Q: A glutamate on a helix of the bacterial protein NrdI hydrogen-bonds to the backbone of a loop in a 64-residue minibinder. What else does this target ask of its partner?

The target: MSRLVYFSSVSNNTQRFAERLDEASVRIPLRPRIEPMISVDEPYVLMLPTYGGGAVRTAVPKQVLAFLKHDPAHRELVRGIISSGNTNFGTAYCLASRVLSSKLAVPELYRFELLGTPEDTRKVNAGLARFWTTGQAEEIAITRAAHIAARTRQHALAG

The starting binder: MITLDFEANYSLEGPIYFIVRVKDTDDPDGKTKEFRFRFGSFKKLKKNLKEVEKYVEKLERKKR

The two are predicted to dock like this:
């Protein structure tokens, strides 16, 4: 049972970080045109690198977008975002996390640089164990539902 | 239009809180009202969301 869904580029940096974690994880296919897209049917945390360039349109890897489009459940079951980036990007640091957090109405849970440090590994392991066992993921599901309902109401009133 | 903007400030390390910001975009003098809750129980979370709903209803009555 995988509660961590991640994308990792050909560099495998995010994969190496994921392999250091206690959580079981599944990788979003690098080549979704020729590899079967994964299916997720339980609540999960999404982990991904931020691509550079600073543009919102290109910040989220296309493979992650394909995963989210593949099945409505993938958008509804996400409970939070973990991202890697490079603080040298300044305002673009972890832009993918901010874009996805906004679109999916879920929080940014953690940010780390590049491959992550042993300290990052310890923090994420302890934090995810707590996240899944103490009701935090379920509280987010409730607040997300309320947030999405508010968006729907606002669209109806604006039209 | 009365808008609600939700923020769940979760960090795997830090303080956990939930913020709802309520604003009437049609009221040029209106200020954003911010409700800040700590997570910790479903009963308390649902009660706090109900308080936000009551405030929105109050604003809707004023627009009449």
């Amino acid at each position: 049972m995988s509660r961590l869904v991640y994308f990792s580029s050909v560099s495998n940096n995010t994969q190496r970080f994921a392999e250091r974690l206690d959580e079981a994880s599944v990788r979003i296919p690098l080549r979704p045109r020729i590899e079967p897209m994964i299916s997720v049917d339980e609540p999960y945390v999404l982990m991904l690198p931020t691509y550079g360039g600073g543009a919102v349109r290109t910040a989220v890897p296309k493979q992650v977008l394909a995963f989210l489009k593949h099945d409505p459940a993938h958008r509804e079951l996400v409970r939070g975002i973990i991202s890697s980036g490079n603080t040298n990007f300044g305002t673009a640091y972890c832009l993918a996390s901010r874009v996805l957090s906004s679109k999916l109405a879920v929080p940014e849970l953690y940010r780390f640089e590049l491959l992550g440090t042993p300290e990052d590994t310890r923090k994420v392991n302890a934090g995810l164990a707590r996240f899944w066992t103490t009701g935090q993921a379920e509280e987010i599901a409730i607040t997300r539902a309320a947030h999405i309902a508010a968006r729907t109401r606002q669209h109806a009133l604006a039209g | 239009m009365i808008t609600l903007d939700f923020e769940a400030n979760y960090s795997l390390e830090g303080p956990i809180y939930f913020i709802v910001r309520v604003k009437d975009t049609d009221d040029p003098d209106g200020k954003t009202k911010e409700f800040r809750f700590r997570f910790g129980s479903f009963k308390k979370l649902k009660k706090n969301l109900k308080e936000v709903e009551k405030y929105v209803e109050k604003l809707e009555r004023k627009k009449r």

A: Besides that glutamate, E139, the site includes a long helical face and a patch around target L109 and Y110. All structures and binding changes here come from computation, not measurement.

Q: What does D5S/F18Y do, in the binder's first and second strands?

A: It is predicted to diminish binding. Binder D5 only grazes target H147, while F18 rests on target T143. The variant has no reliable pose, so the cause stays unclear.

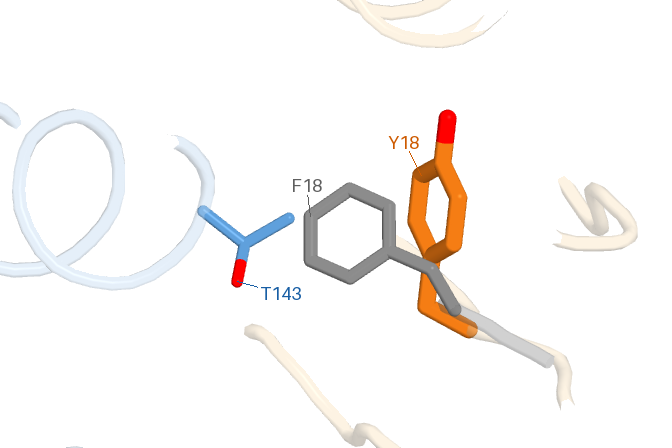
F18Y beside target T143, with the old side chain gray, the new one orange and the target blue. Each close-up shows one of several predicted models, with close polar atoms joined by dashes; some don't hold up in repeat predictions, and the text doesn't count them.

Q: And S11F/F42Y, in a loop and the helix?

A: Diminished binding is predicted, again without a trustworthy structure. Binder S11 brushes target L109, and F42 lies against target E138, E139 and I142. Either larger side chain could be responsible.

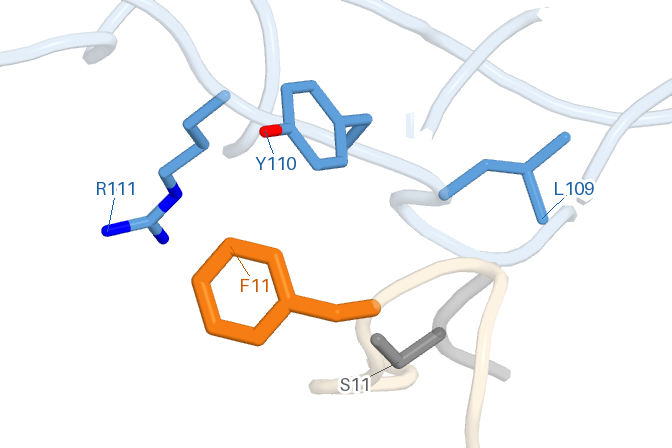
S11F with target L109, Y110 and R111.

Q: How about I2Y/L12K, in the first strand and following loop?

A: This step is predicted to diminish binding. Binder I2 scarcely meets the target, but L12 nestles among target L109, Y110, V124, G127 and L128, and its backbone hydrogen-bonds to L109 and R130. A charge may suit that largely nonpolar patch poorly, though the variant's placement is uncertain.

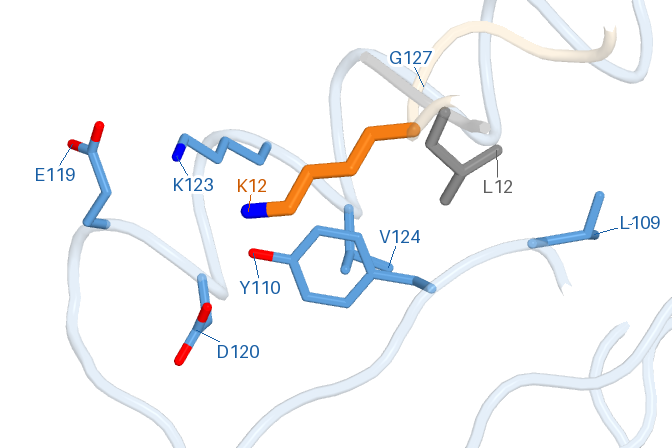
L12K, overlaid on the earlier pose, near target L109, Y110 and V124.

Q: What about the loop mutation I16M?

A: Predicted binding hardly moves, so the start remains the current lead. Methionine touches target Q136 as isoleucine does, and binder Y10 adds a hydrogen bond there without evident benefit.

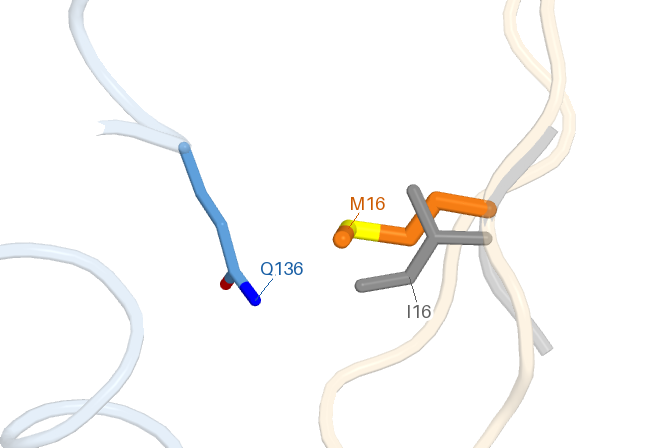
I16M next to target Q136.

Q: And A8Y, in the first strand?

A: It is predicted to boost binding greatly and becomes the current lead. Alanine reaches only target P107. Tyrosine also covers V106 and T143 and hydrogen-bonds to the latter, apparently bridging the target's loop and helix.

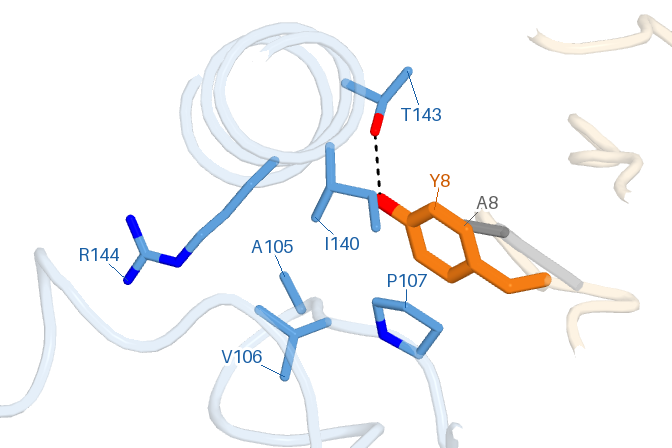
A8Y among target V106, P107 and T143.

Q: What follows from L12E/I16N, both in a loop?

A: The pair is predicted to diminish binding. Glutamate loses most of leucine's packing and its backbone bond to target L109, while asparagine hardly reaches target Q136. Losing nonpolar surface is a plausible cause.

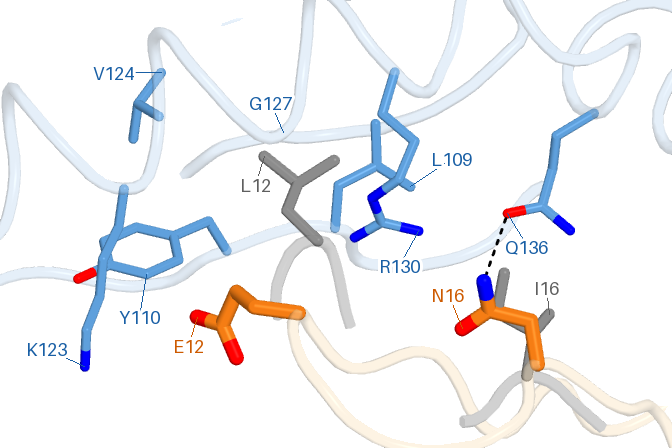
L12E and I16N with target L109, Y110, R130 and Q136.

Q: And Y10E/F42K, trading rings for charges in a loop and the helix?

A: A boost in binding is predicted, and both are carried forward. Binder K42 forms a salt bridge with target E138 while still touching I142. Binder E10 gives up tyrosine's contacts with target P107, F131 and Q136. Neither mutation is isolated, and the contacts do not settle where the gain comes from.

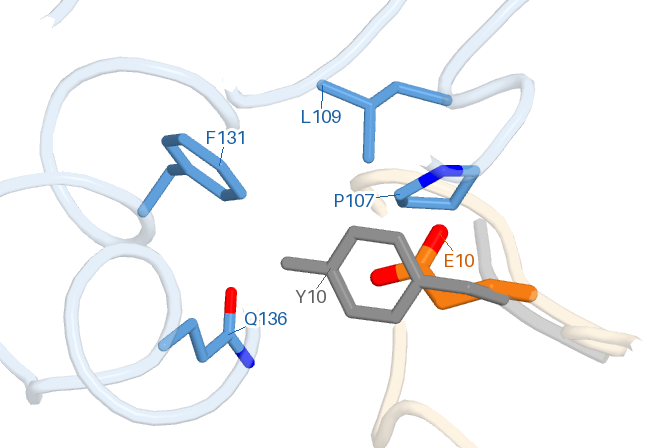
Y10E near target P107, L109, F131 and Q136.

Q: What does F6Y do in the first strand?

A: The added hydroxyl is predicted to diminish binding. The ring shifts from target A146 and H147 to H147 and A150, and binder T3 and L4 lose packing, suggesting a displaced strand.

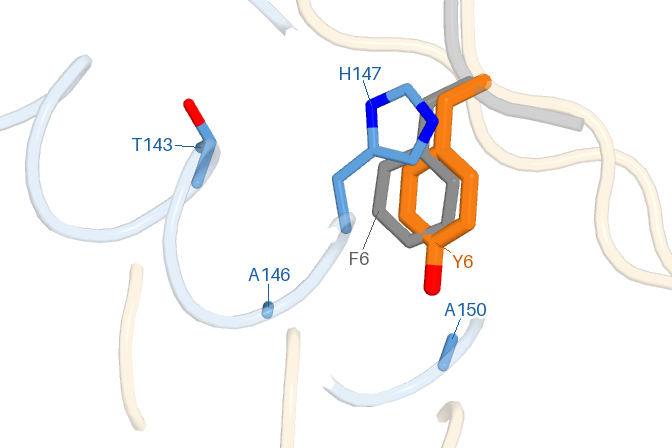
F6Y against target A146, H147 and A150.

Q: How does T3H/L12Q fare, in the first strand and the loop after it?

A: It is predicted to diminish binding. Histidine keeps threonine's contact with target Q154, but glutamine leaves leucine's patch for target R111, losing the backbone bonds to L109 and R130. The loop probably loses its anchor.

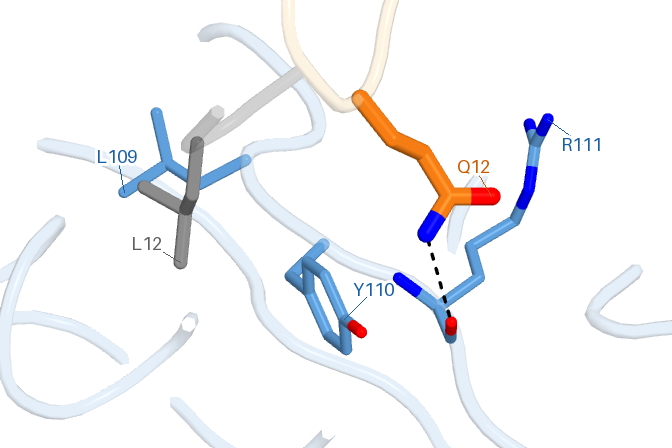
L12Q near target L109, Y110 and R111, with the old binder overlaid on the new pose.

Q: What about M1Y/F6L, at the chain's start and in the first strand?

A: Binding is predicted to diminish sharply. In the current lead, binder M1 lies against target Q154 and A158, and F6 against target A146 and H147. Leucine may be a poor substitute for the flat ring, but the variant cannot be placed reliably, and either mutation could be responsible.

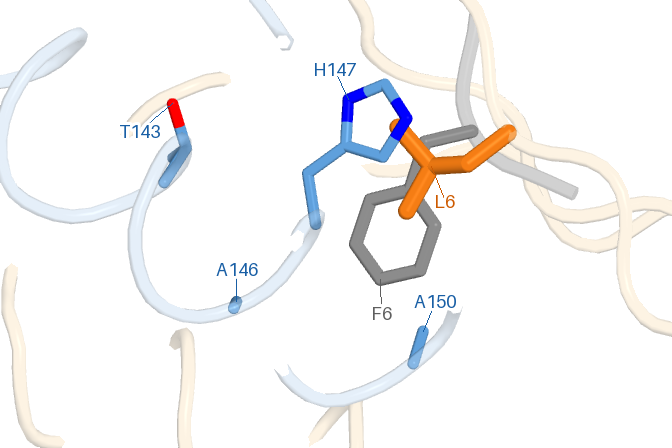
F6L near target T143, A146, H147 and A150.

Q: And L4F/E13W, in the first strand and its loop?

A: The prediction is diminished binding. Phenylalanine retains leucine's contacts with target A150 and Q154. Tryptophan gives up the salt bridge to target K123 and spreads across the nonpolar patch, while binder L12 stops packing against target L109. The neighbors may compete for one space.

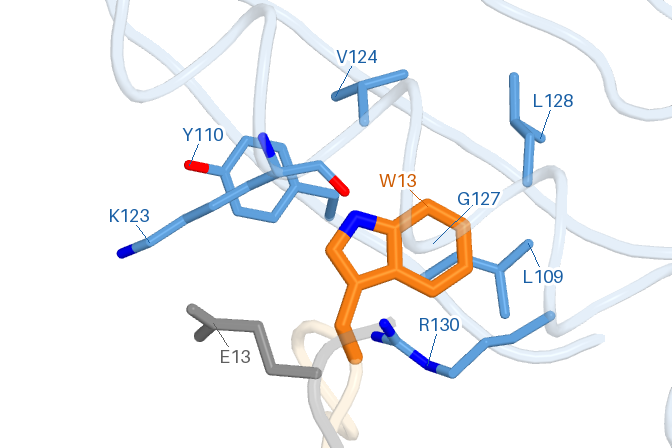
E13W among target L109, Y110, K123, V124 and L128.

Q: What does K42V/L45T do in the binder's helix?

A: It is predicted to boost binding and becomes the current lead. Valine drops the salt bridge to target E138 but stays on I142. Threonine trades leucine's contacts with target I142 and T143 for a hydrogen bond to E139. Elsewhere, binder L49 meets target I142 and binder I16 meets target F131, although binder E10 nears the like charge of target E108. A hydroxyl may suit the acidic E139 better than leucine does, but neither mutation is tested alone.

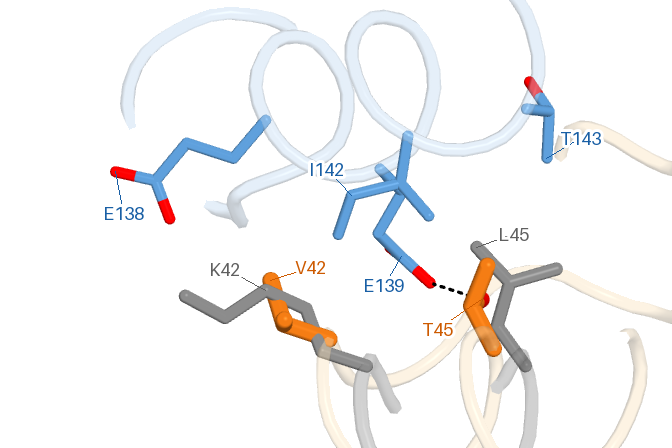
L45T and K42V beside target E138, E139, I142 and T143.

Q: How about E10V/V42K, in a loop and the helix?

A: Predicted binding is about the same, so the current lead stands. Binder V10 touches target P107 and L109, replacing both a salt bridge to target R111 and a likely repulsion from E108. Binder K42 regains its bridge to target E138. The effects may cancel, or each may be small.

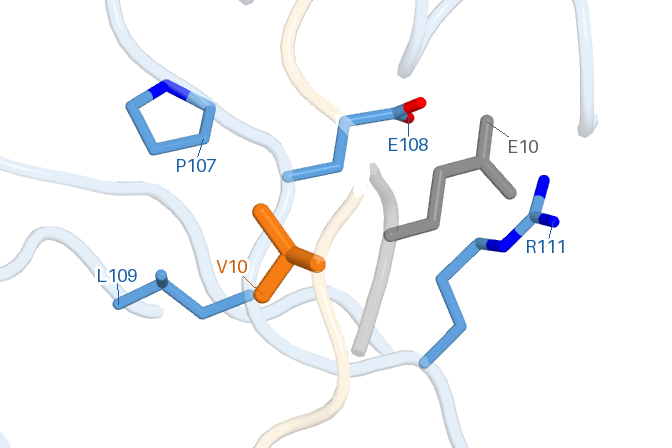
E10V near target P107, E108, L109 and R111.

Q: And L12M/S41Y, in two separate loops?

A: This step is predicted to diminish binding. Methionine keeps leucine's contacts and also reaches target I82 and V124, while tyrosine preserves serine's backbone bond to target E139. Binder I16 comes away from target F131, but otherwise the contacts do little to explain the result.

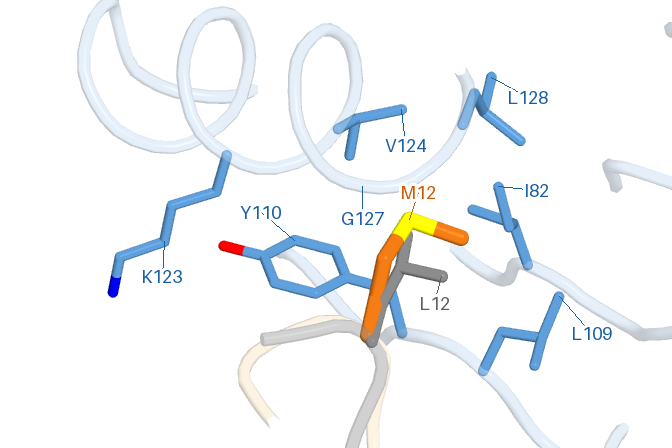
L12M among target I82, L109, Y110, V124 and G127.

Q: What follows from T3V/E10V, in the first strand and its loop?

A: Essentially no change in binding is predicted, and neither mutation is kept. Binder V3 meets target Q154 as threonine does, and V10 exchanges glutamate's charged neighbors for contact with target L109. Binder L12 loses its backbone bond to target L109, and binder E13 its bridge to target K123, at no evident net cost.

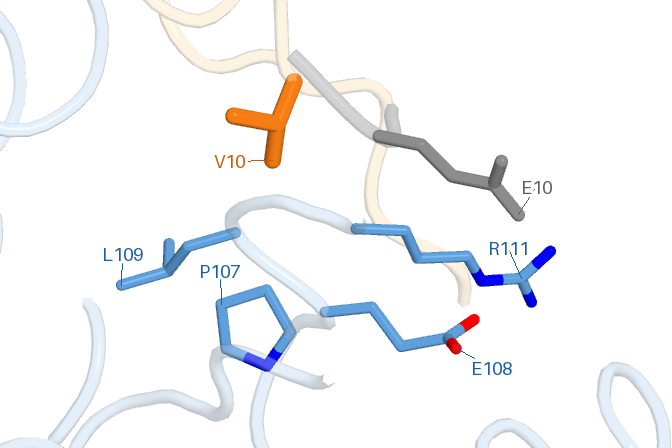
E10V with target P107, E108, L109 and R111.

Q: And Y8D/N9R, where the first strand meets the loop?

A: Diminished binding is predicted. Aspartate touches only target P107, losing tyrosine's contact with V106 and hydrogen bond to T143. Binder N9 only skims target E108, and arginine finds no lasting partner. Losing the ring is the likelier cause, given what A8Y does alone.

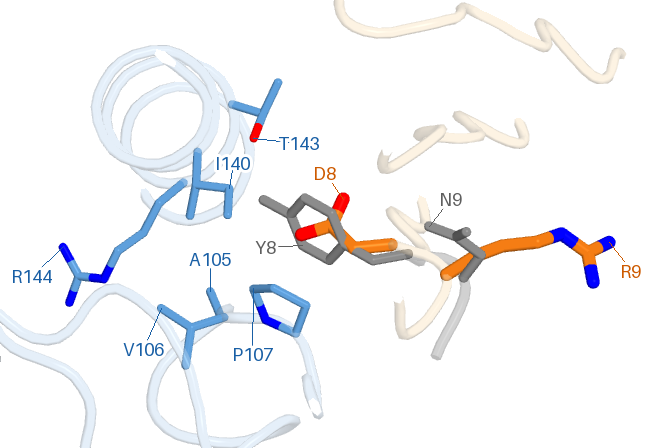
Y8D and N9R near target V106, P107 and T143.

Q: Which design comes out best overall?

A: The one carrying A8Y/Y10E/F42V/L45T. Its predicted binding is far better than the start's, and its interface is modelled with confidence.

Its sequence: MITLDFEYNESLEGPIYFIVRVKDTDDPDGKTKEFRFRFGSVKKTKKNLKEVEKYVEKLERKKR

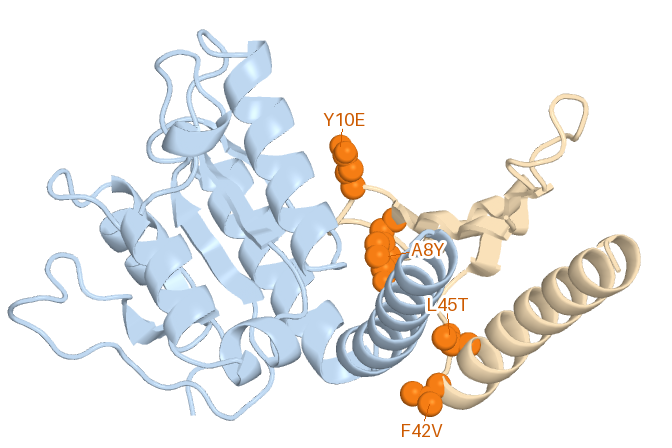
The final complex, with the target pale blue, the binder pale orange and the side chains that differ from the start as orange spheres.

Q: So what does this target want from a binder?

A: The predictions most clearly favor tyrosine at binder position 8, spanning target V106, P107 and T143. They prefer phenylalanine at 6, against target A146 and H147, and leucine at 12, in the patch around target L109 and Y110. Target E139 takes hydrogen bonds from the backbone of binder G40 and S41. Nearby, valine at 42 and threonine at 45 are favored as a pair, one resting on target I142 and the other offering E139 a hydroxyl. Binder positions 3, 10 and 16 seem more tolerant, with valine at the first two and methionine at the last appearing in neutral steps.

The predictions disfavor an extra hydroxyl on binder F6. They also count against charged or polar residues at 12, tryptophan at 13, aspartate at 8 and leucine at 6, though each of those comes with a second mutation. Extra contacts alone, such as those of binder W13 or M12, are no guarantee of better predicted binding.